Side-chain replacements in a minibinder against an S24 family peptidase

The target is an S24 family peptidase from Desulfovibrio, possibly a single domain of it: MNAKIAPIGEGITPPQSEDYIAAPMVGEVGAGLGYIPQDEVKSWFLAYRHHPAVRFRRNLIAVEIGAHSTSMQPTLNPGDIVLVDRDDRDVLRPGHMMLVTDPDGSGMVKRVSIEDKQDGDYRITFYSDNGAKHPPMVYSLLKDYAGDWDKVIAGRVIWAWTDVREK

The starting binder is a miniprotein of 65 residues: SNVELTPEIKEVWAKLDEALKNGASVEEVFALLKEVKELAKKYYKDEDDFYEVIDRRPYILRKPN

Computed backbone of the complex, before any changes:
């Protein structure tokens, strides 16, 4: 990802709690996931600080799956919220669900597979769980991302949340 | 979810839902979340049950208009 999510800055301080972390709610999947201006954080997703999935992760953001983002169905549905660890970009095992950016800067949630081409380049494949309607997307690190992994992977999806109270 | 909520937790959860609907302060929301945590520690000794209860519902804090 070429842009960074800035620390919550001037004017808006993350709510502090002994028991909960406040992950900034940033953008929607299907929109650009570039820079989040410090004064545009409008809400926080509250996660229990001591949960084993969360307790050692320092750089979490929450992202809503957009109304038109169906590529990860049935795993993720429009309106779902994913918690993303921006410090976790582990692609050693293929198929982890990641917040990624296509070469034009659009943010997506996809499963990721990386192939070392043994010539200094990497083949990047993004897979959709709704594969019948959304075929794999294949890119070159060098040709499509100028060799910059930060433009490819924003972080690993570690949690997904659907409000099932009404389902 | 197979974990049954106790009546006490259901009551605090209902208060939390009402507080969020009415735009309660950050301090009020965190106080209610602390109550849920303390009750869950008391009633759910199995760690997986505790986390299931704690994480059953998303809580989103919004900036006031």

The site combines target strand residues, including Y20, W44 to Y48 and W161, with loops around P15, H51 and R165. The binder meets it with its second and third helices and a short strand that pairs with the target's backbone, while binder D17, in the first helix, forms a salt bridge with target R165. All structures and binding effects described here are computed, and none has been measured. Each design is made from, and compared with, the best one so far, called the template.

Replacing L with V at position 61 gives a predicted loss. In the binder's strand, L61 lies against target P15 and L46 and makes a backbone hydrogen bond to target W44. The variant cannot be placed reliably, but the shorter valine may fail to reach the same nonpolar surface.

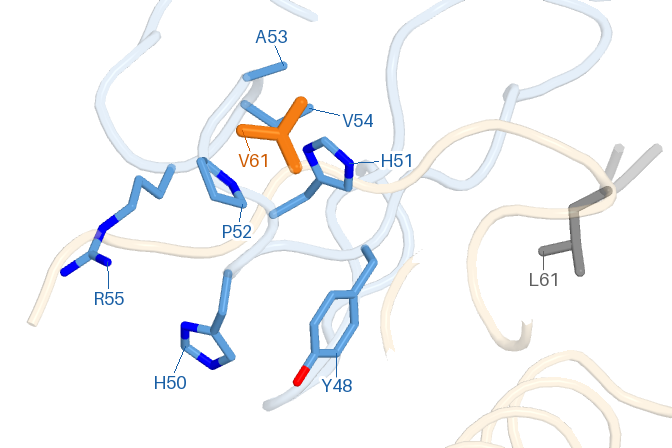
L to V at position 61, overlaid on the template's pose, with the old side chain gray, the new one orange and target residues, including Y48, H51 and P52, blue. Throughout, dashed lines are the polar contacts of just the one model drawn; the discussion ignores those that don't recur across predictions.

With P to L at position 58, the modelled interface deteriorates. This proline, in the loop before the binder's strand, rests on target F45 and W161. Leucine's contacts are uncertain; since it is also nonpolar, the ring's shape or rigidity probably matters.

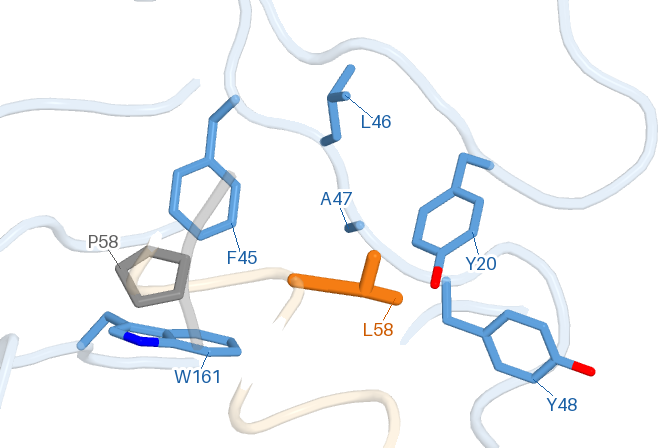
P to L at position 58, overlaid on the template's pose near target F45 and W161.

Combining L to F at position 33 with R to Q at position 57 brings a predicted loss. Binder L33, in the second helix, contacts target Y20, while the binder's loop residue R57 sits near the like-charged target R165. Crowding by phenylalanine could outweigh any relief of repulsion, but the pose is unresolved and the two effects cannot be separated.

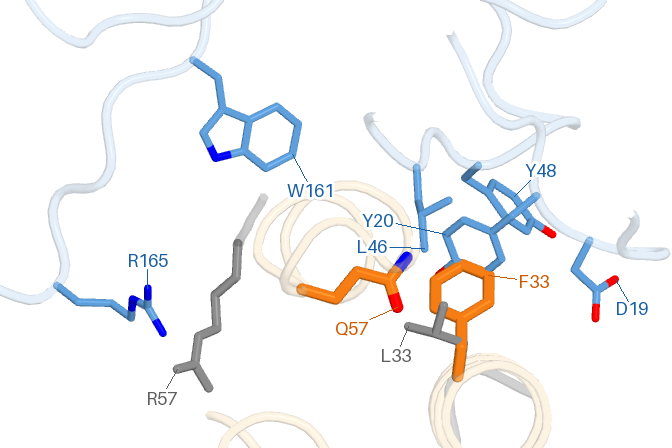
L to F at position 33 and R to Q at position 57, overlaid on the template's pose near target Y20, W161 and R165.

Y to I at position 59 yields a predicted gain, and this design becomes the template. Both residues pair with the backbone of target L46 from the binder's strand and pack against that residue, so the contacts do not explain the difference. Isoleucine may simply fit better beside leucine than a large ring does.

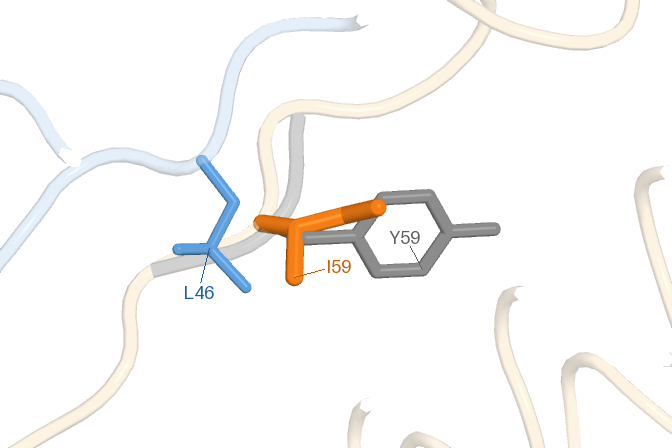
Y to I at position 59, beside target L46.

When F to S at position 30 accompanies I to D at position 54, the predicted loss is large. Binder F30, in the second helix, covers target P15, Q16, S17 and L46, and binder I54, in the third, meets target Y48. No dependable complex emerges, plausibly because two hydrophobic contacts give way to small polar groups at once.

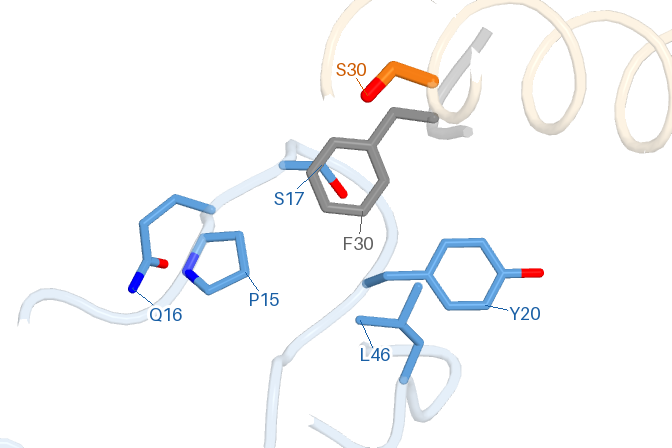
F to S at position 30, overlaid on the template's pose near target P15, Q16, S17 and L46.

Pairing L to F at position 33 with I to H at position 54 makes the modelled interface deteriorate sharply. The template's aliphatic side chains lie against target Y20 and Y48, respectively, and rings may fit poorly in their place, although the new arrangement is uncertain. Both designs carrying F33 lose ground, but neither tests it alone.

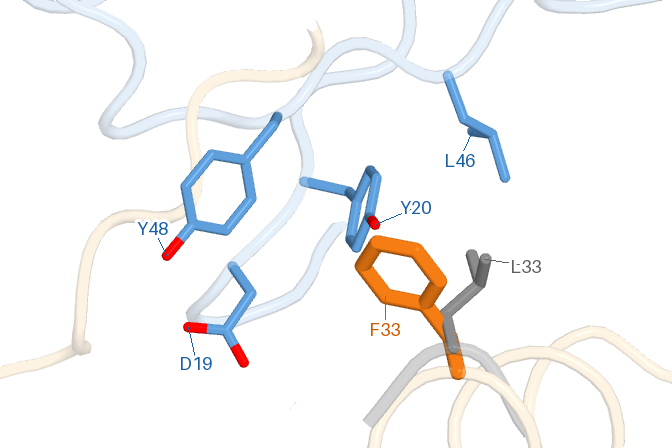
L to F at position 33, overlaid on the template's pose near target D19, Y20 and Y48.

V to T at position 29, together with K to Y at position 37, produces a large predicted loss. Both sit in the binder's second helix, where V29 grazes target L46 and K37 contacts target Y48 and forms a salt bridge with target D19. The variant has no trustworthy placement. Tyrosine cannot supply the charge, and threonine may disturb the helix's own packing.

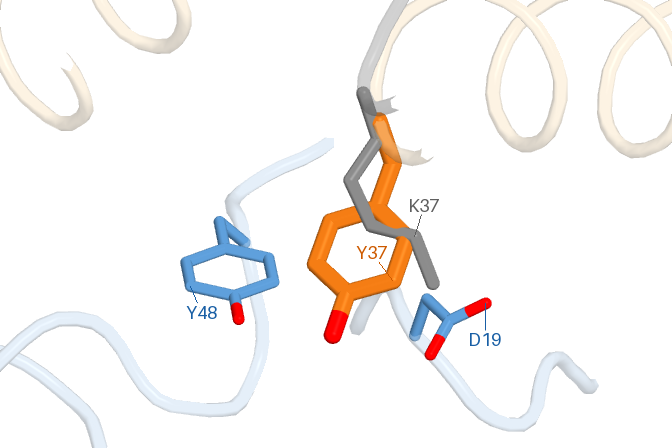
K to Y at position 37, with target D19 and Y48.

The modelled interface deteriorates under Y to W at position 51 and I to V at position 59. In the binder's third helix, tryptophan keeps tyrosine's contacts with target Y48, H51 and P52 and adds target H50. Valine retains both backbone pairing and packing with target L46. These contacts leave the loss unexplained, and show that touching more of the target need not help.

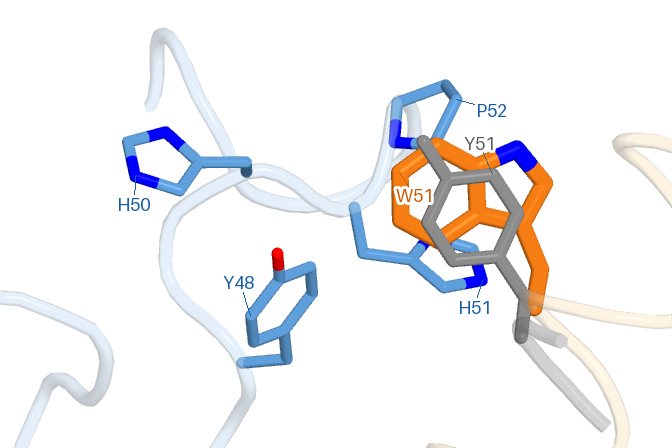
Y to W at position 51, with target Y48, H50, H51 and P52.

On its own, K to Y at position 37 gives a predicted loss. Tyrosine still lies against target D19 and Y48 but gives up the salt bridge. Binder K34 now pairs with target D19, apparently without fully compensating. The setback is smaller than with T29 also in the binder, suggesting that threonine carries a cost of its own.

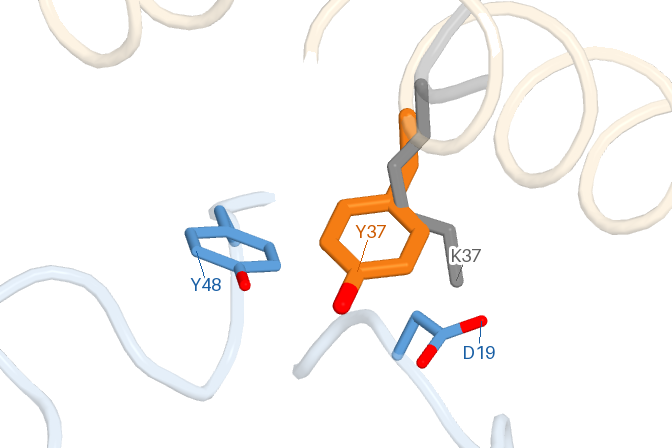
K to Y at position 37, beside target D19 and Y48.

With R to Q at position 57 and R to K at position 62, the modelled interface improves, and both replacements join I59 in the template. Before and after, binder position 57 only brushes target W161, and position 62, in the strand, only brushes target K42 and S43. The contacts therefore offer no explanation. Less positive charge near target R165 might help, but neither replacement can be credited alone.

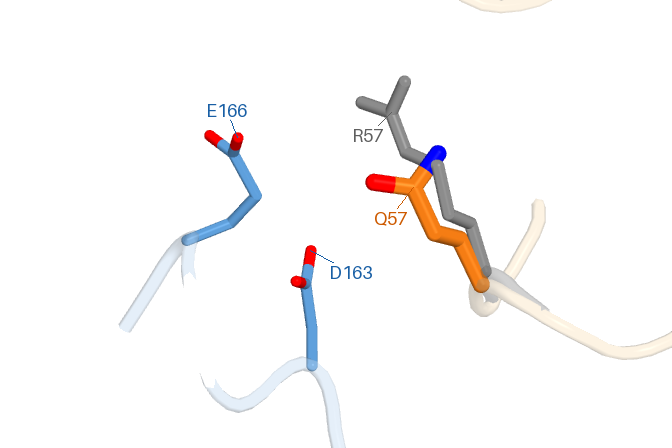
R to Q at position 57, with target D163 and E166.

I to Q at position 60 causes a large predicted loss. In the template, this strand residue makes a hydrophobic contact with target I81. The variant's position is poorly defined, and a polar amide is probably a bad match for that nonpolar partner.

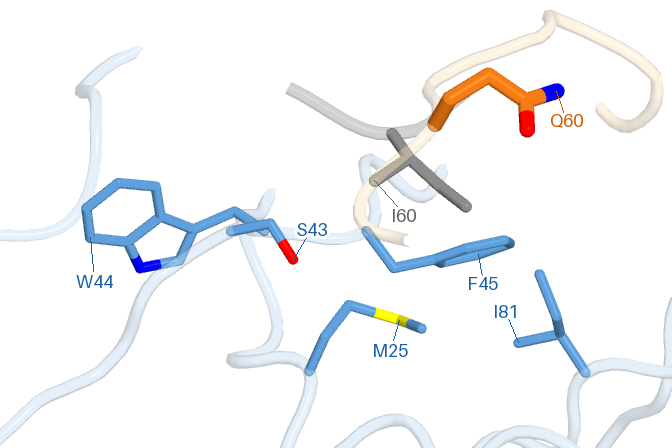
I to Q at position 60, overlaid on the template's pose near target M25, F45 and I81.

After P to W at position 58, the modelled interface deteriorates severely. Binder P58 contacts target F45 and D163 in the current template, whereas the tryptophan design finds no convincing fit. Together with the leucine result, this suggests that the approach to the strand needs a compact, constrained residue.

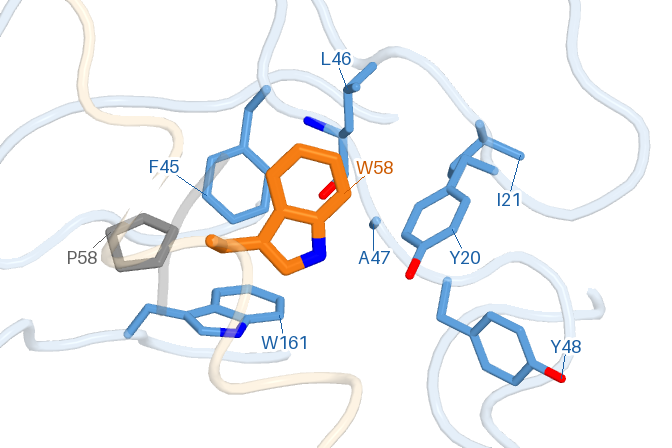
P to W at position 58, overlaid on the template's pose near target F45, L46 and W161.

Y to F at position 51 with I to L at position 60 leads to a large predicted loss. The first removes a hydroxyl from the ring facing target Y48, H51 and P52; the second moves a branch point beside target I81. Either conservative change could be responsible, and there is no reliable model of the complex to distinguish them.

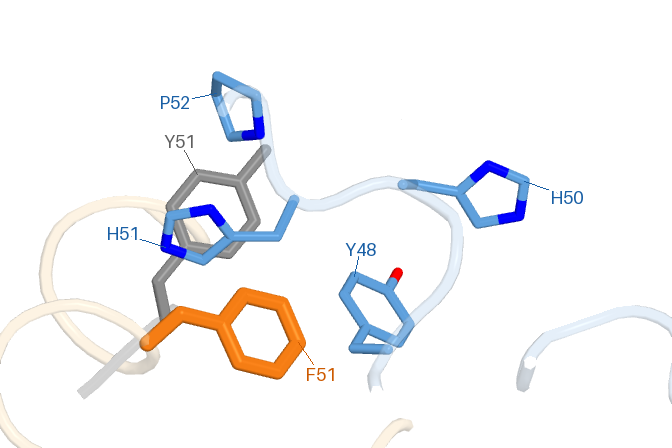
Y to F at position 51, overlaid on the template's pose near target Y48, H51 and P52.

For I to D at position 59, the predicted loss is large. Binder I59 both pairs with and packs against target L46. Aspartate's contacts cannot be established, but it generally suits strands poorly and would put a charge against a hydrophobic side chain.

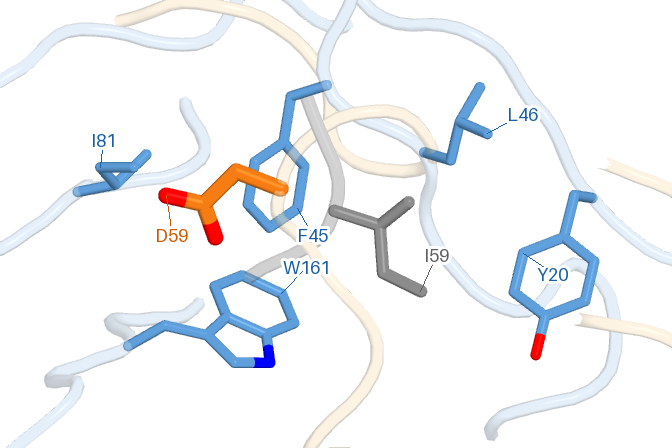
I to D at position 59, overlaid on the template's pose near target Y20, F45 and L46.

F to K at position 30 makes the modelled interface deteriorate greatly. The binder loses the ring spanning target P15 to S17 and L46, and no longer settles into a clear pose. Lysine presumably cannot replace that broad nonpolar face, a reading consistent with the earlier design containing serine here.

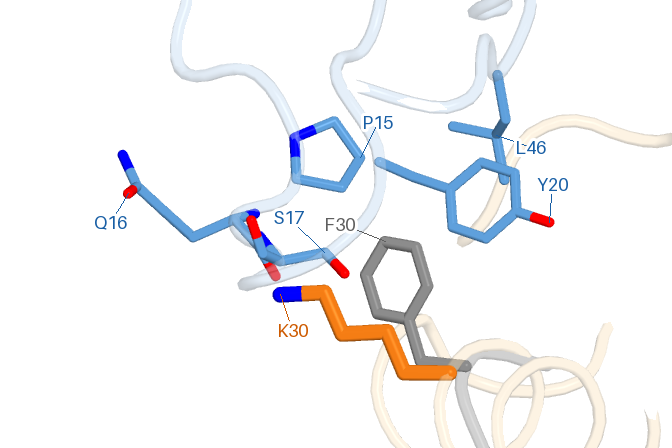
F to K at position 30, overlaid on the template's pose near target P15, Q16, S17 and L46.

Y to N at position 51 plus I to G at position 59 results in a large predicted loss. Asparagine offers less surface to target Y48, H51 and P52, while glycine offers no side chain to target L46 and may loosen the binder's strand. With the complex unresolved, the share of each is unknown.

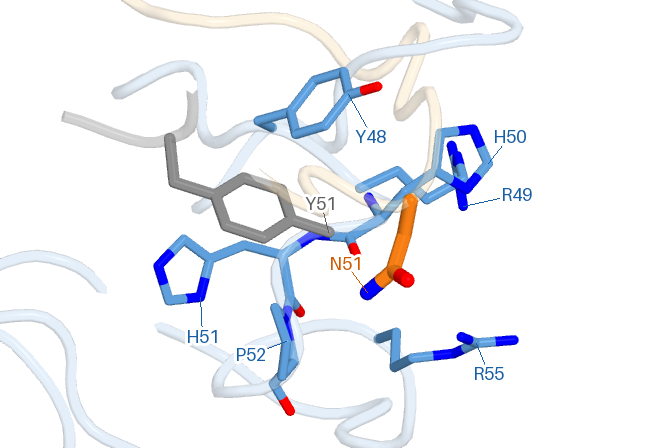
Y to N at position 51, overlaid on the template's pose near target Y48, H51 and P52.

Replacing D with F at position 55 brings a predicted gain and is carried forward. In the binder's third helix, aspartate lies against target W161, with a backbone hydrogen bond linking the two. Phenylalanine keeps both interactions and also reaches target A47, Y48, H51 and W159, while binder K37 regains contact with target Y48. The ring probably fills a largely aromatic hollow that suits a carboxylate less well.

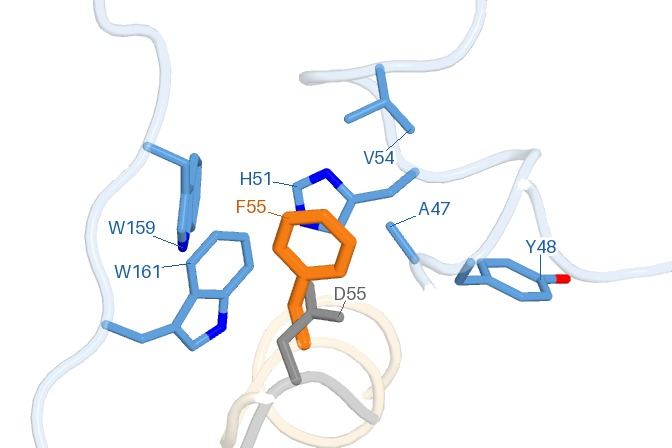
D to F at position 55, with target A47, Y48, H51, W159 and W161.

The best design thus carries Y to I at position 59, R to Q at position 57, R to K at position 62 and D to F at position 55. Its interface is modelled with confidence, and its predicted gain over the start is large.

Its sequence is: SNVELTPEIKEVWAKLDEALKNGASVEEVFALLKEVKELAKKYYKDEDDFYEVIFRQPIILKKPN

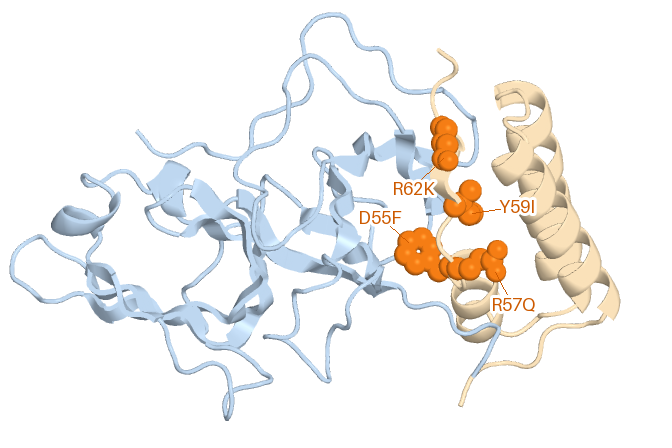
The whole final complex, with the target pale blue, the binder pale orange and the side chains that differ from the start as orange spheres.

Against this target, the predictions favor a binder strand that pairs with the backbone of target L46, W44 and K42 through binder I59, L61 and K63. They favor full-sized aliphatic side chains along it, with binder I59 on target L46, binder I60 on target I81 and binder L61 on target P15 and L46, preceded by proline at position 58. On the helices, they favor aromatic rings at binder position 30 against the target's P15 loop, at 51 against target Y48 and P52, and at 55 against target W159 and W161. Binder L33 and I54 supply aliphatic partners for target Y20 and Y48, and binder K37 supplies a positive charge for target D19. At the margin, binder Q57 and K62 together are preferred to two arginines.

The predictions argue against polar or charged residues at binder positions 30, 59 and 60, larger residues at 58, a shorter one at 61, and loss of the charge at 37. Rings at 33, polar groups at 29 or 54 and departures from tyrosine at 51 also look unfavorable, though that evidence comes only from paired replacements.